# Editing a nanobody against an HPr family phosphocarrier protein

The target is an HPr family phosphocarrier protein from Ligaoa zhengdingensis.

Target sequence: MKQKSIVLEAPCDIYNSRARDLHYAIQESGGEVFIEKLSSHKSCRGTHLLPILSLGIEKGDQIRLSTSDGHTDLPDLVRVLYQ

Starting nanobody, numbered sequentially: QVQLQESGGGLVQAGGSLRLSCAASGSIDNIFMMGWYRQAPGKEREFVAGIFSSGSTAYADSVKGRFTISRDNAKNTVYLQMNSLKPEDTAVYYCAVGKLEEVDDDYTLVIGPKYWGQGTQVTVSS

Predicted structure:
């Protein structure tokens, strides 16, 4: 299984409409996407909103998005965080 | 490294329009996103508009319907058309570039001080 990931600094807090928008974008992608907060080493699947909210990601936190299927355009998923 | 040159700022009366430009040069391969942030005195720098390599755009709620971002791929230049300007739009506007850099099996998206322009002042008088 080939895995792709990106690491970025969160451009906003991910615990309001941003978390919902990220969740929906991941669902629309149809891919298996994992979200990790690097400072805490906590991670979750992006297919459920409550786990995303539970990560407690704030603006400036280093986060990783990863996929096990190799077909998901991870960079495009984060565009919803810039709204 | 990436050099960003902003232009088009200035003084305009409320209700007026301005068009900002940002040309990217240097190491411009793998530009993922180009966009605009702004910072008014005493406030945090905030996102205004962005255009992604996919062609998708994003706008802050405060500017939707009034501002339009577009891109000239041949020139690696983005434009921000700002219509119906309000005194609240007064700020220094910064061009920003997000770039994908591969480290081992990871990509690292860098958005921050390394890929910011010097800023252009936009002042909207009432």
């Amino acid at each position: 299984m080939k895995q792709k990931s990106i690491v970025l600094e969160a451009p906003c807090d991910i615990y309001n409409s941003r978390a919902r928008d990220l969740h929906y974008a991941i669902q629309e992608s149809g891919g298996e996407v994992f979200i990790e907060k690097l400072s805490s080493h906590k991670s979750c699947r992006g297919t459920h909103l409550l786990p995303i909210l539970s990560l407690g990601i704030e603006k400036g936190d280093q986060i990783r998005l990863s996929t096990s299927d190799g077909h998901t355009d991870l960079p495009d998923l984060v565009r919803v965080l810039y709204q | 490294q990436v050099q960003l040159q902003e232009s088009g700022g200035g003084l305009v009366q409320a209700g007026g329009s301005l068009r900002l430009s940002c040309a990217a040069s240097g190491s411009i391969d793998n530009i993922f996103m180009m966009g605009w942030y702004r910072q008014a005195p005493g406030k945090e720098r905030e996102f205004v508009a962005g255009i992604f390599s996919s062609g998708s755009t994003a706008y802050a709620d405060s500017v939707k319907g009034r501002f339009t971002i577009s891109r000239d791929n041949a020139k690696n230049t983005v434009y921000l058309q700002m219509n119906s300007l309000k005194p609240e739009d007064t700020a220094v506007y910064y061009c920003a570039v997000g770039k994908l850099e591969e480290v081992d099996d990871d990509y690292t998206l860098v958005i921050g001080p390394k890929y910011w322009g010097q800023g252009t002042q936009v002042t909207v008088s009432s």

Every structure and binding change here is a computer prediction rather than an experimental observation.

## Round 1: L100F

Q: What happens when the binder's CDR3 residue Leu100 becomes phenylalanine?

A: The edit is predicted to weaken binding, so the starting design remains the reference. Leu100 rests against the target's helix at Pro75. The ring may be too bulky there, but the variant cannot be placed reliably.

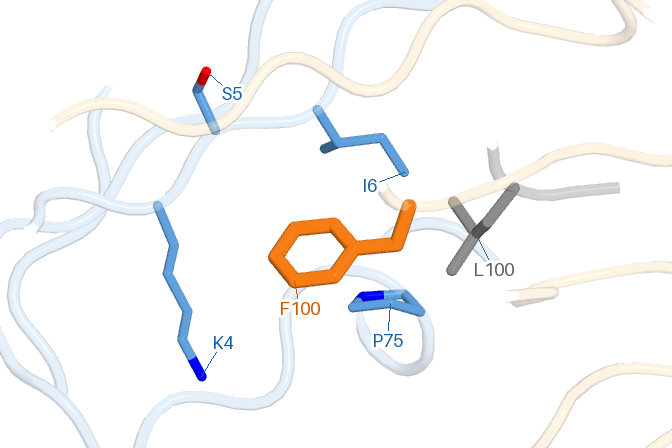
L100F near target Lys4, Ser5, Ile6 and Pro75, with the old side chain gray, the new one orange and target residues blue. Throughout, dashed lines are the polar contacts of just the one model drawn; the discussion ignores those that don't recur across predictions.

## Round 2: M33T + I111V

Q: How does the binder fare with smaller side chains at Met33 in CDR1 and Ile111 in CDR3?

A: The predicted effect is negative, and the reference stays. Both original residues contact the target's Tyr82. Shorter replacements may cover its ring less well, though the new pose is uncertain.

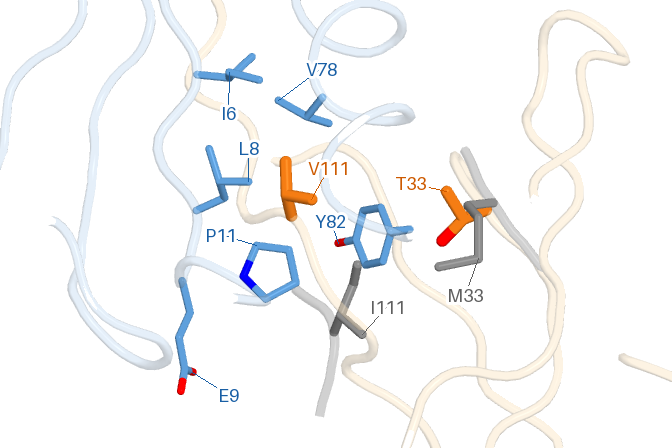
M33T + I111V, laid onto the earlier pose, with target Ile6, Leu8, Val78 and Tyr82.

## Round 3: F52V

Q: What does valine do in place of the binder's CDR2 residue Phe52?

A: It is predicted to be harmful and is dropped. Phe52 lies against the target's Arg79 and Tyr82. No dependable pose emerges, but valine probably cannot replace a broad ring that suits both arginine and aromatic neighbours.

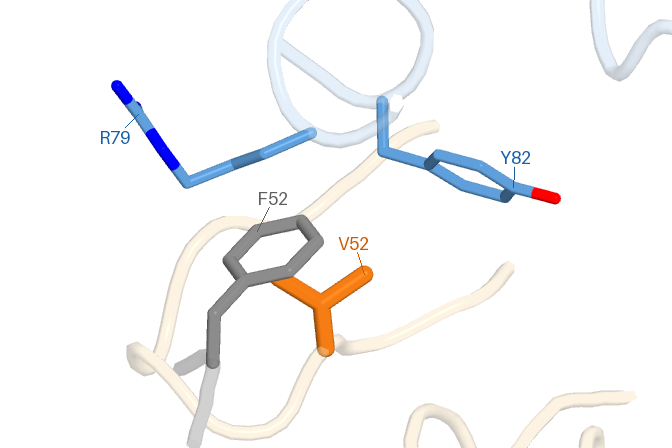
F52V beside target Arg79 and Tyr82.

## Round 4: F32D + Y59N

Q: What follows when the binder's aromatics Phe32 (CDR1) and Tyr59 (CDR2) become small and polar?

A: Binding is predicted to weaken, and neither edit is kept. Phe32 covers the target's Pro75 and Val78, while Tyr59 only grazes its Gln83. A charge on that nonpolar helix patch is plausibly costly, although the pose is unresolved and the edits are not separated.

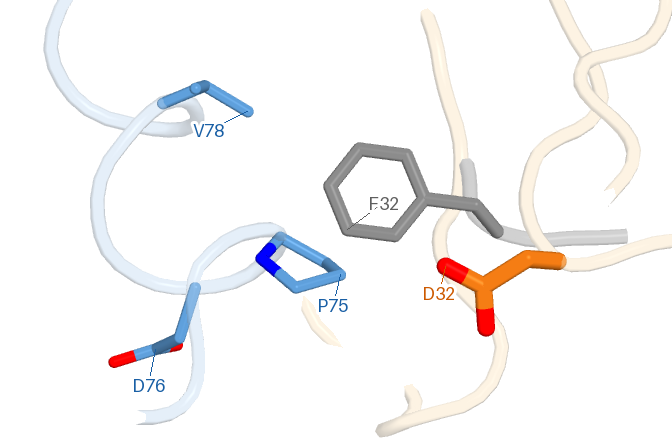
F32D near target Pro75, Asp76 and Val78.

## Round 5: D105S + L109H

Q: How do serine and histidine perform at the binder's CDR3 positions 105 and 109?

A: The pair is predicted to be harmless but no improvement, so the reference stands. Asp105 skims the target's Ser5, while Leu109 pairs its backbone with target Val7 and contacts Leu8. Backbone bonds can survive a side-chain swap, but the pose is too uncertain to tell.

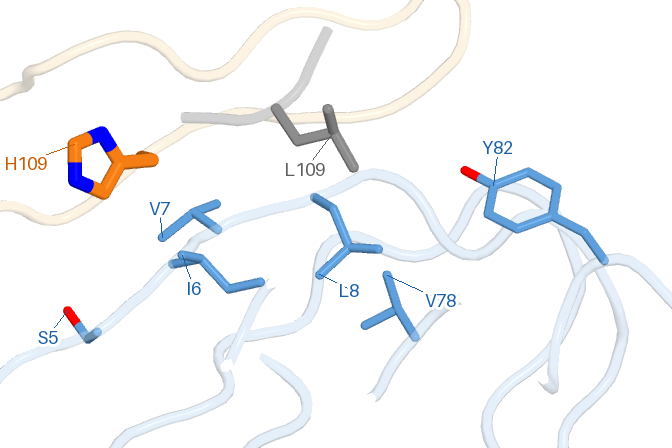
L109H, laid onto the earlier pose, with target Ser5, Ile6, Val7 and Leu8.

## Round 6: Y107Q

Q: What happens when the binder's CDR3 residue Tyr107 becomes glutamine?

A: The predicted effect is neutral, and the reference is unchanged. Tyr107's backbone bonds to target Ser5 and Val7 give way to a hydrogen bond to Ser5. The binder's Asp105 gains a salt bridge with target Lys2, perhaps offsetting the loss.

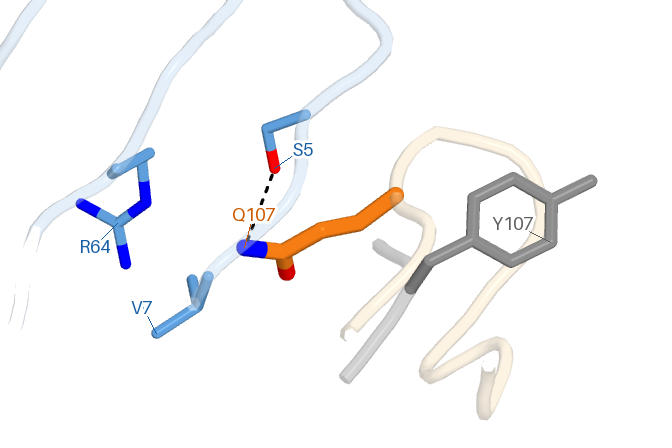
Y107Q, with the old binder laid onto the new pose, near target Ser5, Val7 and Arg64.

## Round 7: L100A + Y107D

Q: What comes of alanine at 100 and aspartate at 107 in the binder's CDR3?

A: The pair is predicted to strengthen binding greatly and becomes the reference. The pose shifts, and Ala100 gives up leucine's contact with target Pro75. The backbone at 107 now pairs with target Lys4 and Ser5 instead of Ser5 and Val7, and Asp107 lies against Lys4, a suitable neighbour for an acid.

The binder's Glu102 and Leu109 gain contacts with target Gln3, and its Thr108 hydrogen-bonds to target Ser5. CDR3 seems to find a better alignment along the target's strand, though neither edit can take sole credit.

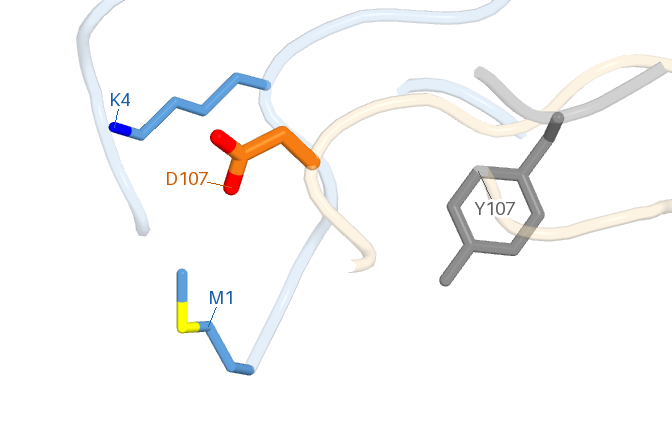
Y107D, with the old binder laid onto the new pose, near target Met1 and Lys4.

## Round 8: A58G + L109I

Q: How does the binder respond to glycine at 58 in CDR2 and isoleucine at 109 in CDR3?

A: The predicted effect is strongly negative, and both edits are discarded. Ile109 keeps leucine's contacts with target Gln3 and Ile6 and its backbone bonds to Ser5 and Val7. Gly58 loses alanine's contact with target Tyr82, making the missing methyl group the likelier cause.

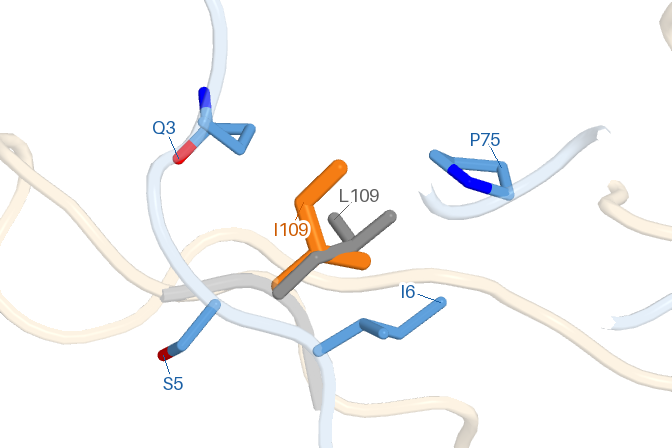
L109I among target Gln3, Ser5, Ile6 and Pro75.

## Round 9: V110L

Q: What does leucine do in place of the binder's CDR3 residue Val110?

A: It is predicted to be helpful and joins the reference. Valine hardly reaches the target's Val7, whereas leucine settles against it. The extra reach probably buries more nonpolar surface on the strand.

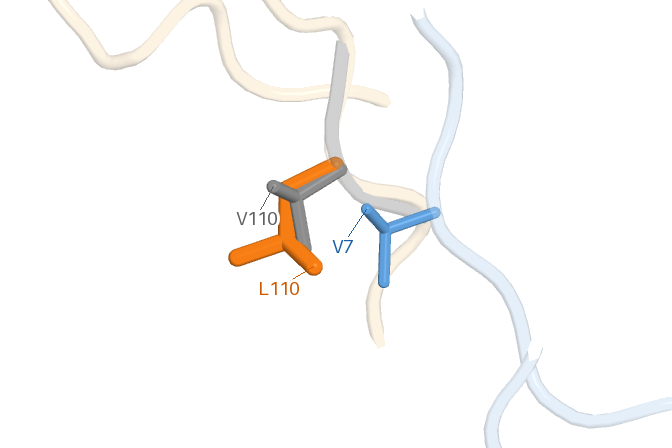
V110L beside target Val7.

## Round 10: D106E + D107G

Q: What happens when the binder's two aspartates at 106 and 107 become glutamate and glycine?

A: Binding is predicted to weaken, so the reference holds. Position 106 trades a faint contact with target Gln3 for one with Lys4. Gly107 keeps the backbone bonds to target Lys4 and Ser5, but the binder's Glu102 loses its hydrogen bond to Gln3. Glycine's flexibility may loosen the loop.

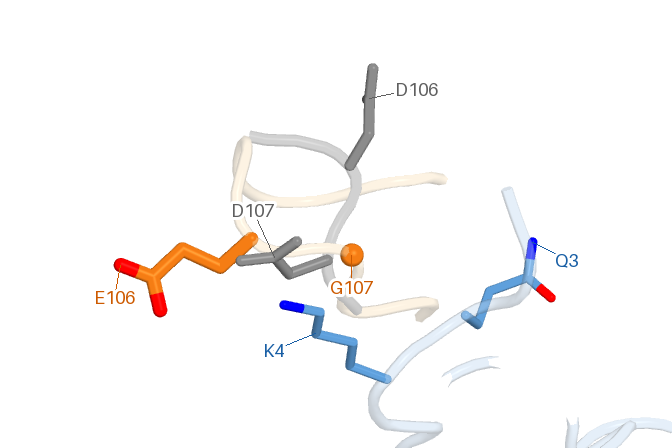
D106E + D107G near target Gln3 and Lys4.

## Round 11: S56I + L110V

Q: How does the binder fare with isoleucine at 56 in CDR2 and valine back at 110?

A: This combination is predicted to be harmful and is set aside. Ile56 exchanges serine's hydrogen bond to target Asp76 for contact with Arg79. Val110 again falls short of target Val7, undoing round 9, which may be explanation enough.

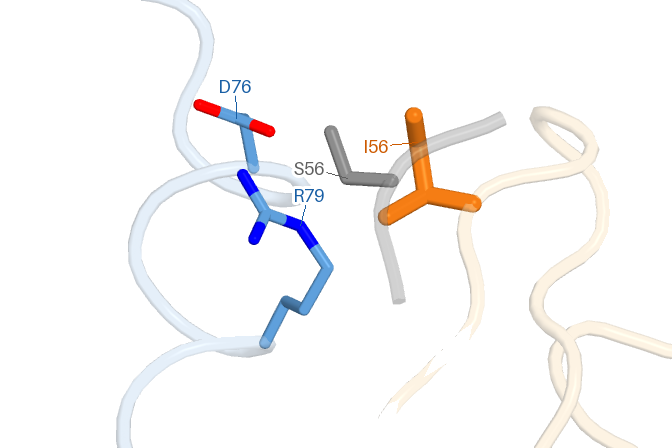
S56I near target Asp76 and Arg79.

## Round 12: Y59I + T108I

Q: What follows from isoleucine at both Tyr59 and Thr108 of the binder?

A: The pair is predicted to weaken binding sharply and is not kept. Position 59 stays marginal, near target Gln83. Thr108's hydrogen bond to target Ser5 gives way to backbone pairing with Ser5 and Val7 as the pose shifts.

Neighbouring CDR3 residues gain strand contacts, but the binder's Phe32 leaves target Pro75 and Val78, and its Glu102 loses the bond to Gln3. The new alignment apparently sacrifices contact with the helix.

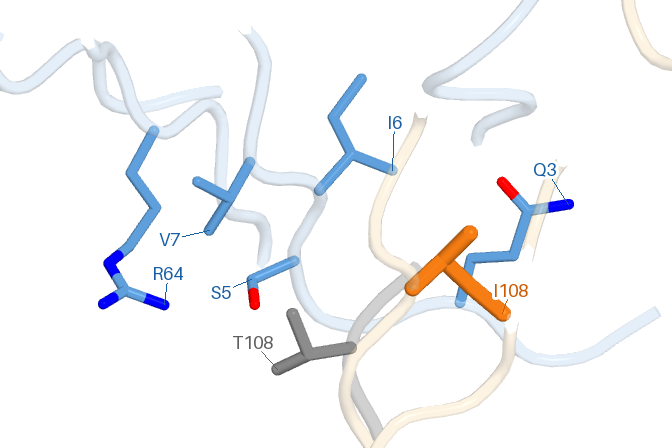
T108I near target Gln3, Ser5, Val7 and Arg64.

## Round 13: D107S + I111L

Q: How do serine at 107 and leucine at 111 perform in the binder's CDR3?

A: The predicted effect is heavily negative, leaving the reference in place. Ser107 loses the backbone bond to target Lys4. Leu111 keeps target Val7 and Leu8 but loses isoleucine's contact with Ile6. The binder's Phe32 and Glu102 also lose the same contacts as in round 12, suggesting a disturbance that spreads across the interface.

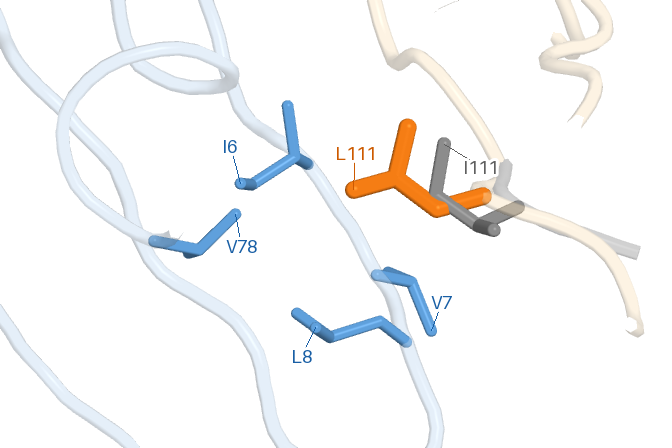
I111L among target Ile6, Val7, Leu8 and Val78.

## Round 14: S56R + L109I

Q: What comes of arginine at the binder's position 56, with isoleucine at 109?

A: Predicted binding is essentially unchanged, and the reference stays. Arg56 replaces serine's hydrogen bond to target Asp76 with a salt bridge, but sits near the like-charged Arg79. Ile109 trades target Gln3 for Pro75.

The binder's Asp107 gains salt bridges with target Lys2 and Lys4 but loses its backbone bond to Lys4, and binder Glu102 releases Gln3. Gains and losses seem to cancel.

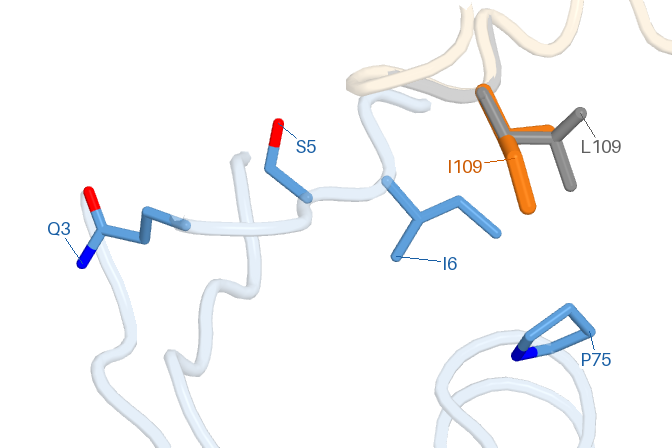
L109I with target Gln3, Ser5, Ile6 and Pro75.

## Round 15: M33L + E102L

Q: What happens with leucine at both Met33 (CDR1) and Glu102 (CDR3) of the binder?

A: Binding is predicted to strengthen, giving a new reference. Leu33 sits against target Tyr82, which methionine only brushes in the preceding reference. Leu102 rests on target Gln3 instead of hydrogen-bonding to it, and binder Asp106 gains a backbone bond there.

The added contacts apparently outweigh those lost by binder Phe32, Ser56 and Leu109 with target Val78, Asp76 and Gln3, respectively.

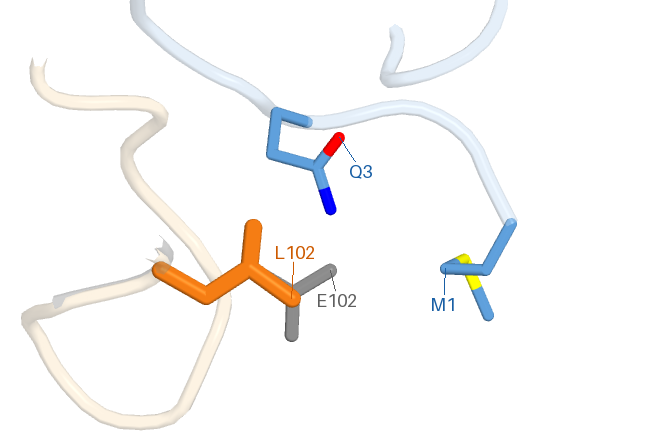
E102L near target Met1 and Gln3.

## Round 16: T57Q + T108N

Q: How does the binder respond to amide side chains at Thr57 (CDR2) and Thr108 (CDR3)?

A: They are predicted to be very harmful and are dropped. Thr57 only skims target Arg79, while Thr108 hydrogen-bonds to target Ser5. Asparagine favors strands less than threonine does, which may matter, but no trustworthy pose is available.

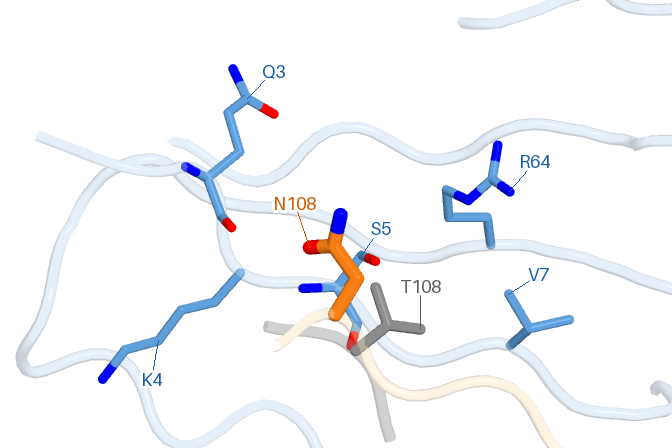
T108N near target Gln3, Lys4, Ser5 and Val7.

## Round 17: F32V

Q: What does valine do in place of the binder's Phe32?

A: The predicted effect is strongly negative, so phenylalanine stays. Its ring lies on target Pro75. The variant's pose is uncertain, but together with round 4 this suggests that the site needs a large nonpolar side chain.

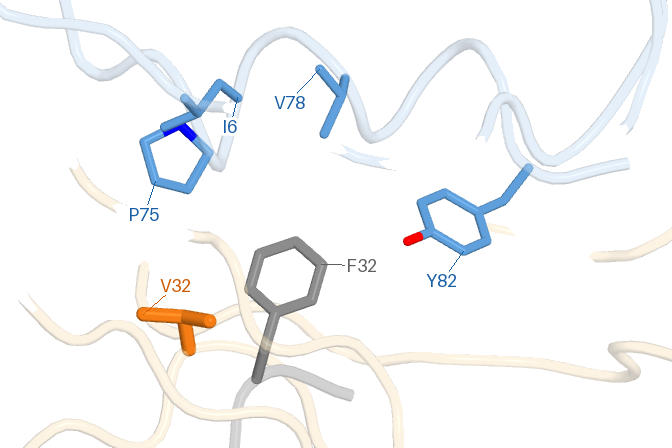
F32V near target Ile6, Pro75, Val78 and Tyr82.

## Round 18: G98N + E101T

Q: What follows when the binder's CDR3 residues Gly98 and Glu101 become asparagine and threonine?

A: The pair is predicted to be helpful and is carried forward. Neither position touches the target consistently, before or after, and binder Ser56 loses contact with target Arg79. The contacts do not explain the gain.

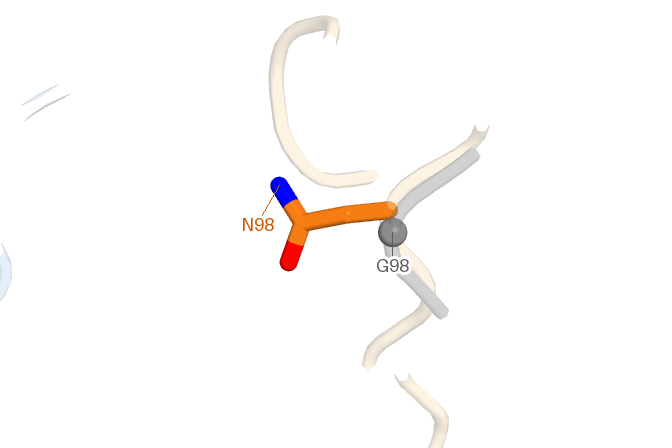
G98N, with no target residue close enough to be drawn.

## Round 19: Y59D + T108I

Q: How does the binder fare with aspartate at 59 and isoleucine at 108?

A: The edits are predicted to weaken binding, and the reference is retained. Position 59 loses its faint contact with target Tyr82, and Ile108 only grazes the strand, without threonine's bond to target Ser5. Binder Phe32 regains target Val78, and binder Asp107 forms a salt bridge with target Lys4, but these apparently do not compensate.

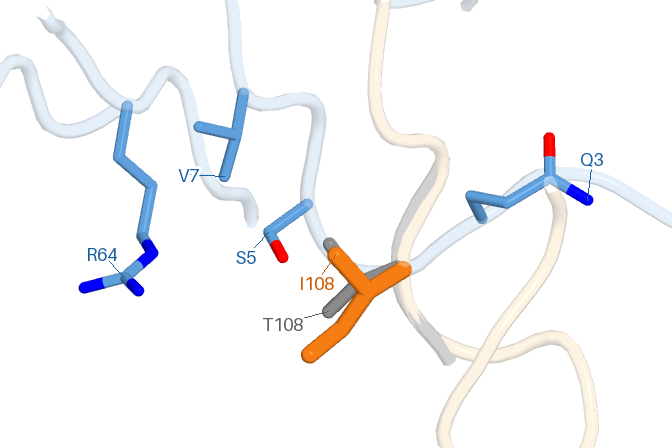
T108I beside target Gln3, Ser5, Val7 and Arg64.

## The resulting design

The best design is the reference from round 18, carrying M33L + G98N + L100A + E101T + E102L + Y107D + V110L. It is predicted to bind far more strongly than the start, with a confidently modelled interface.

Final sequence: QVQLQESGGGLVQAGGSLRLSCAASGSIDNIFLMGWYRQAPGKEREFVAGIFSSGSTAYADSVKGRFTISRDNAKNTVYLQMNSLKPEDTAVYYCAVNKATLVDDDDTLLIGPKYWGQGTQVTVSS

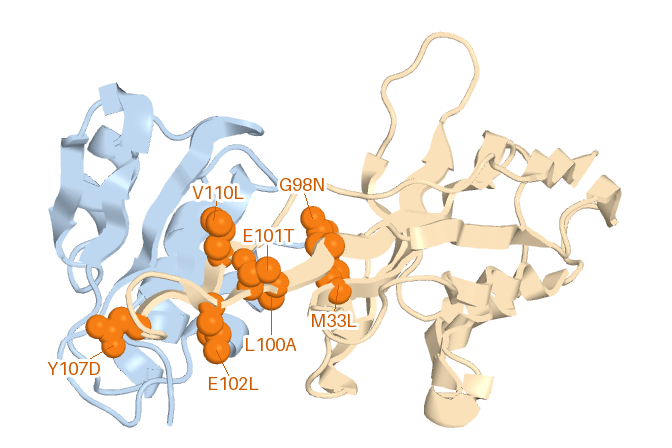
The whole final complex, with the target pale blue, the binder pale orange and side chains that differ from the start as orange spheres.

## What this target wants

The predictions favor a CDR3 that runs along the target from Gln3 to Leu8, pairing backbones through binder Asp107, Leu109 and Ile111. Leu109 and Ile111 add nonpolar contact with target Ile6, and the longer Leu110 covers target Val7. Binder Leu102 and Asp106 hold target Gln3. A small residue at 100 and an acid at 107 are favored as a pair. Thr108 supplies a hydrogen bond to target Ser5, and every variant replacing it fares worse, though always alongside another edit.

Around the target's helix, the predictions favor aromatic rings: binder Phe32 on target Pro75 and Ile6, and binder Phe52 on target Arg79 and Tyr82. The binder's Leu33, Ala58 and framework Phe47 complete the nonpolar surround of Tyr82.

The predictions argue against shrinking Phe32 or Phe52, stripping contacts from target Tyr82, or realigning CDR3 at the expense of the helix. Extra salt bridges do not reliably improve predicted binding.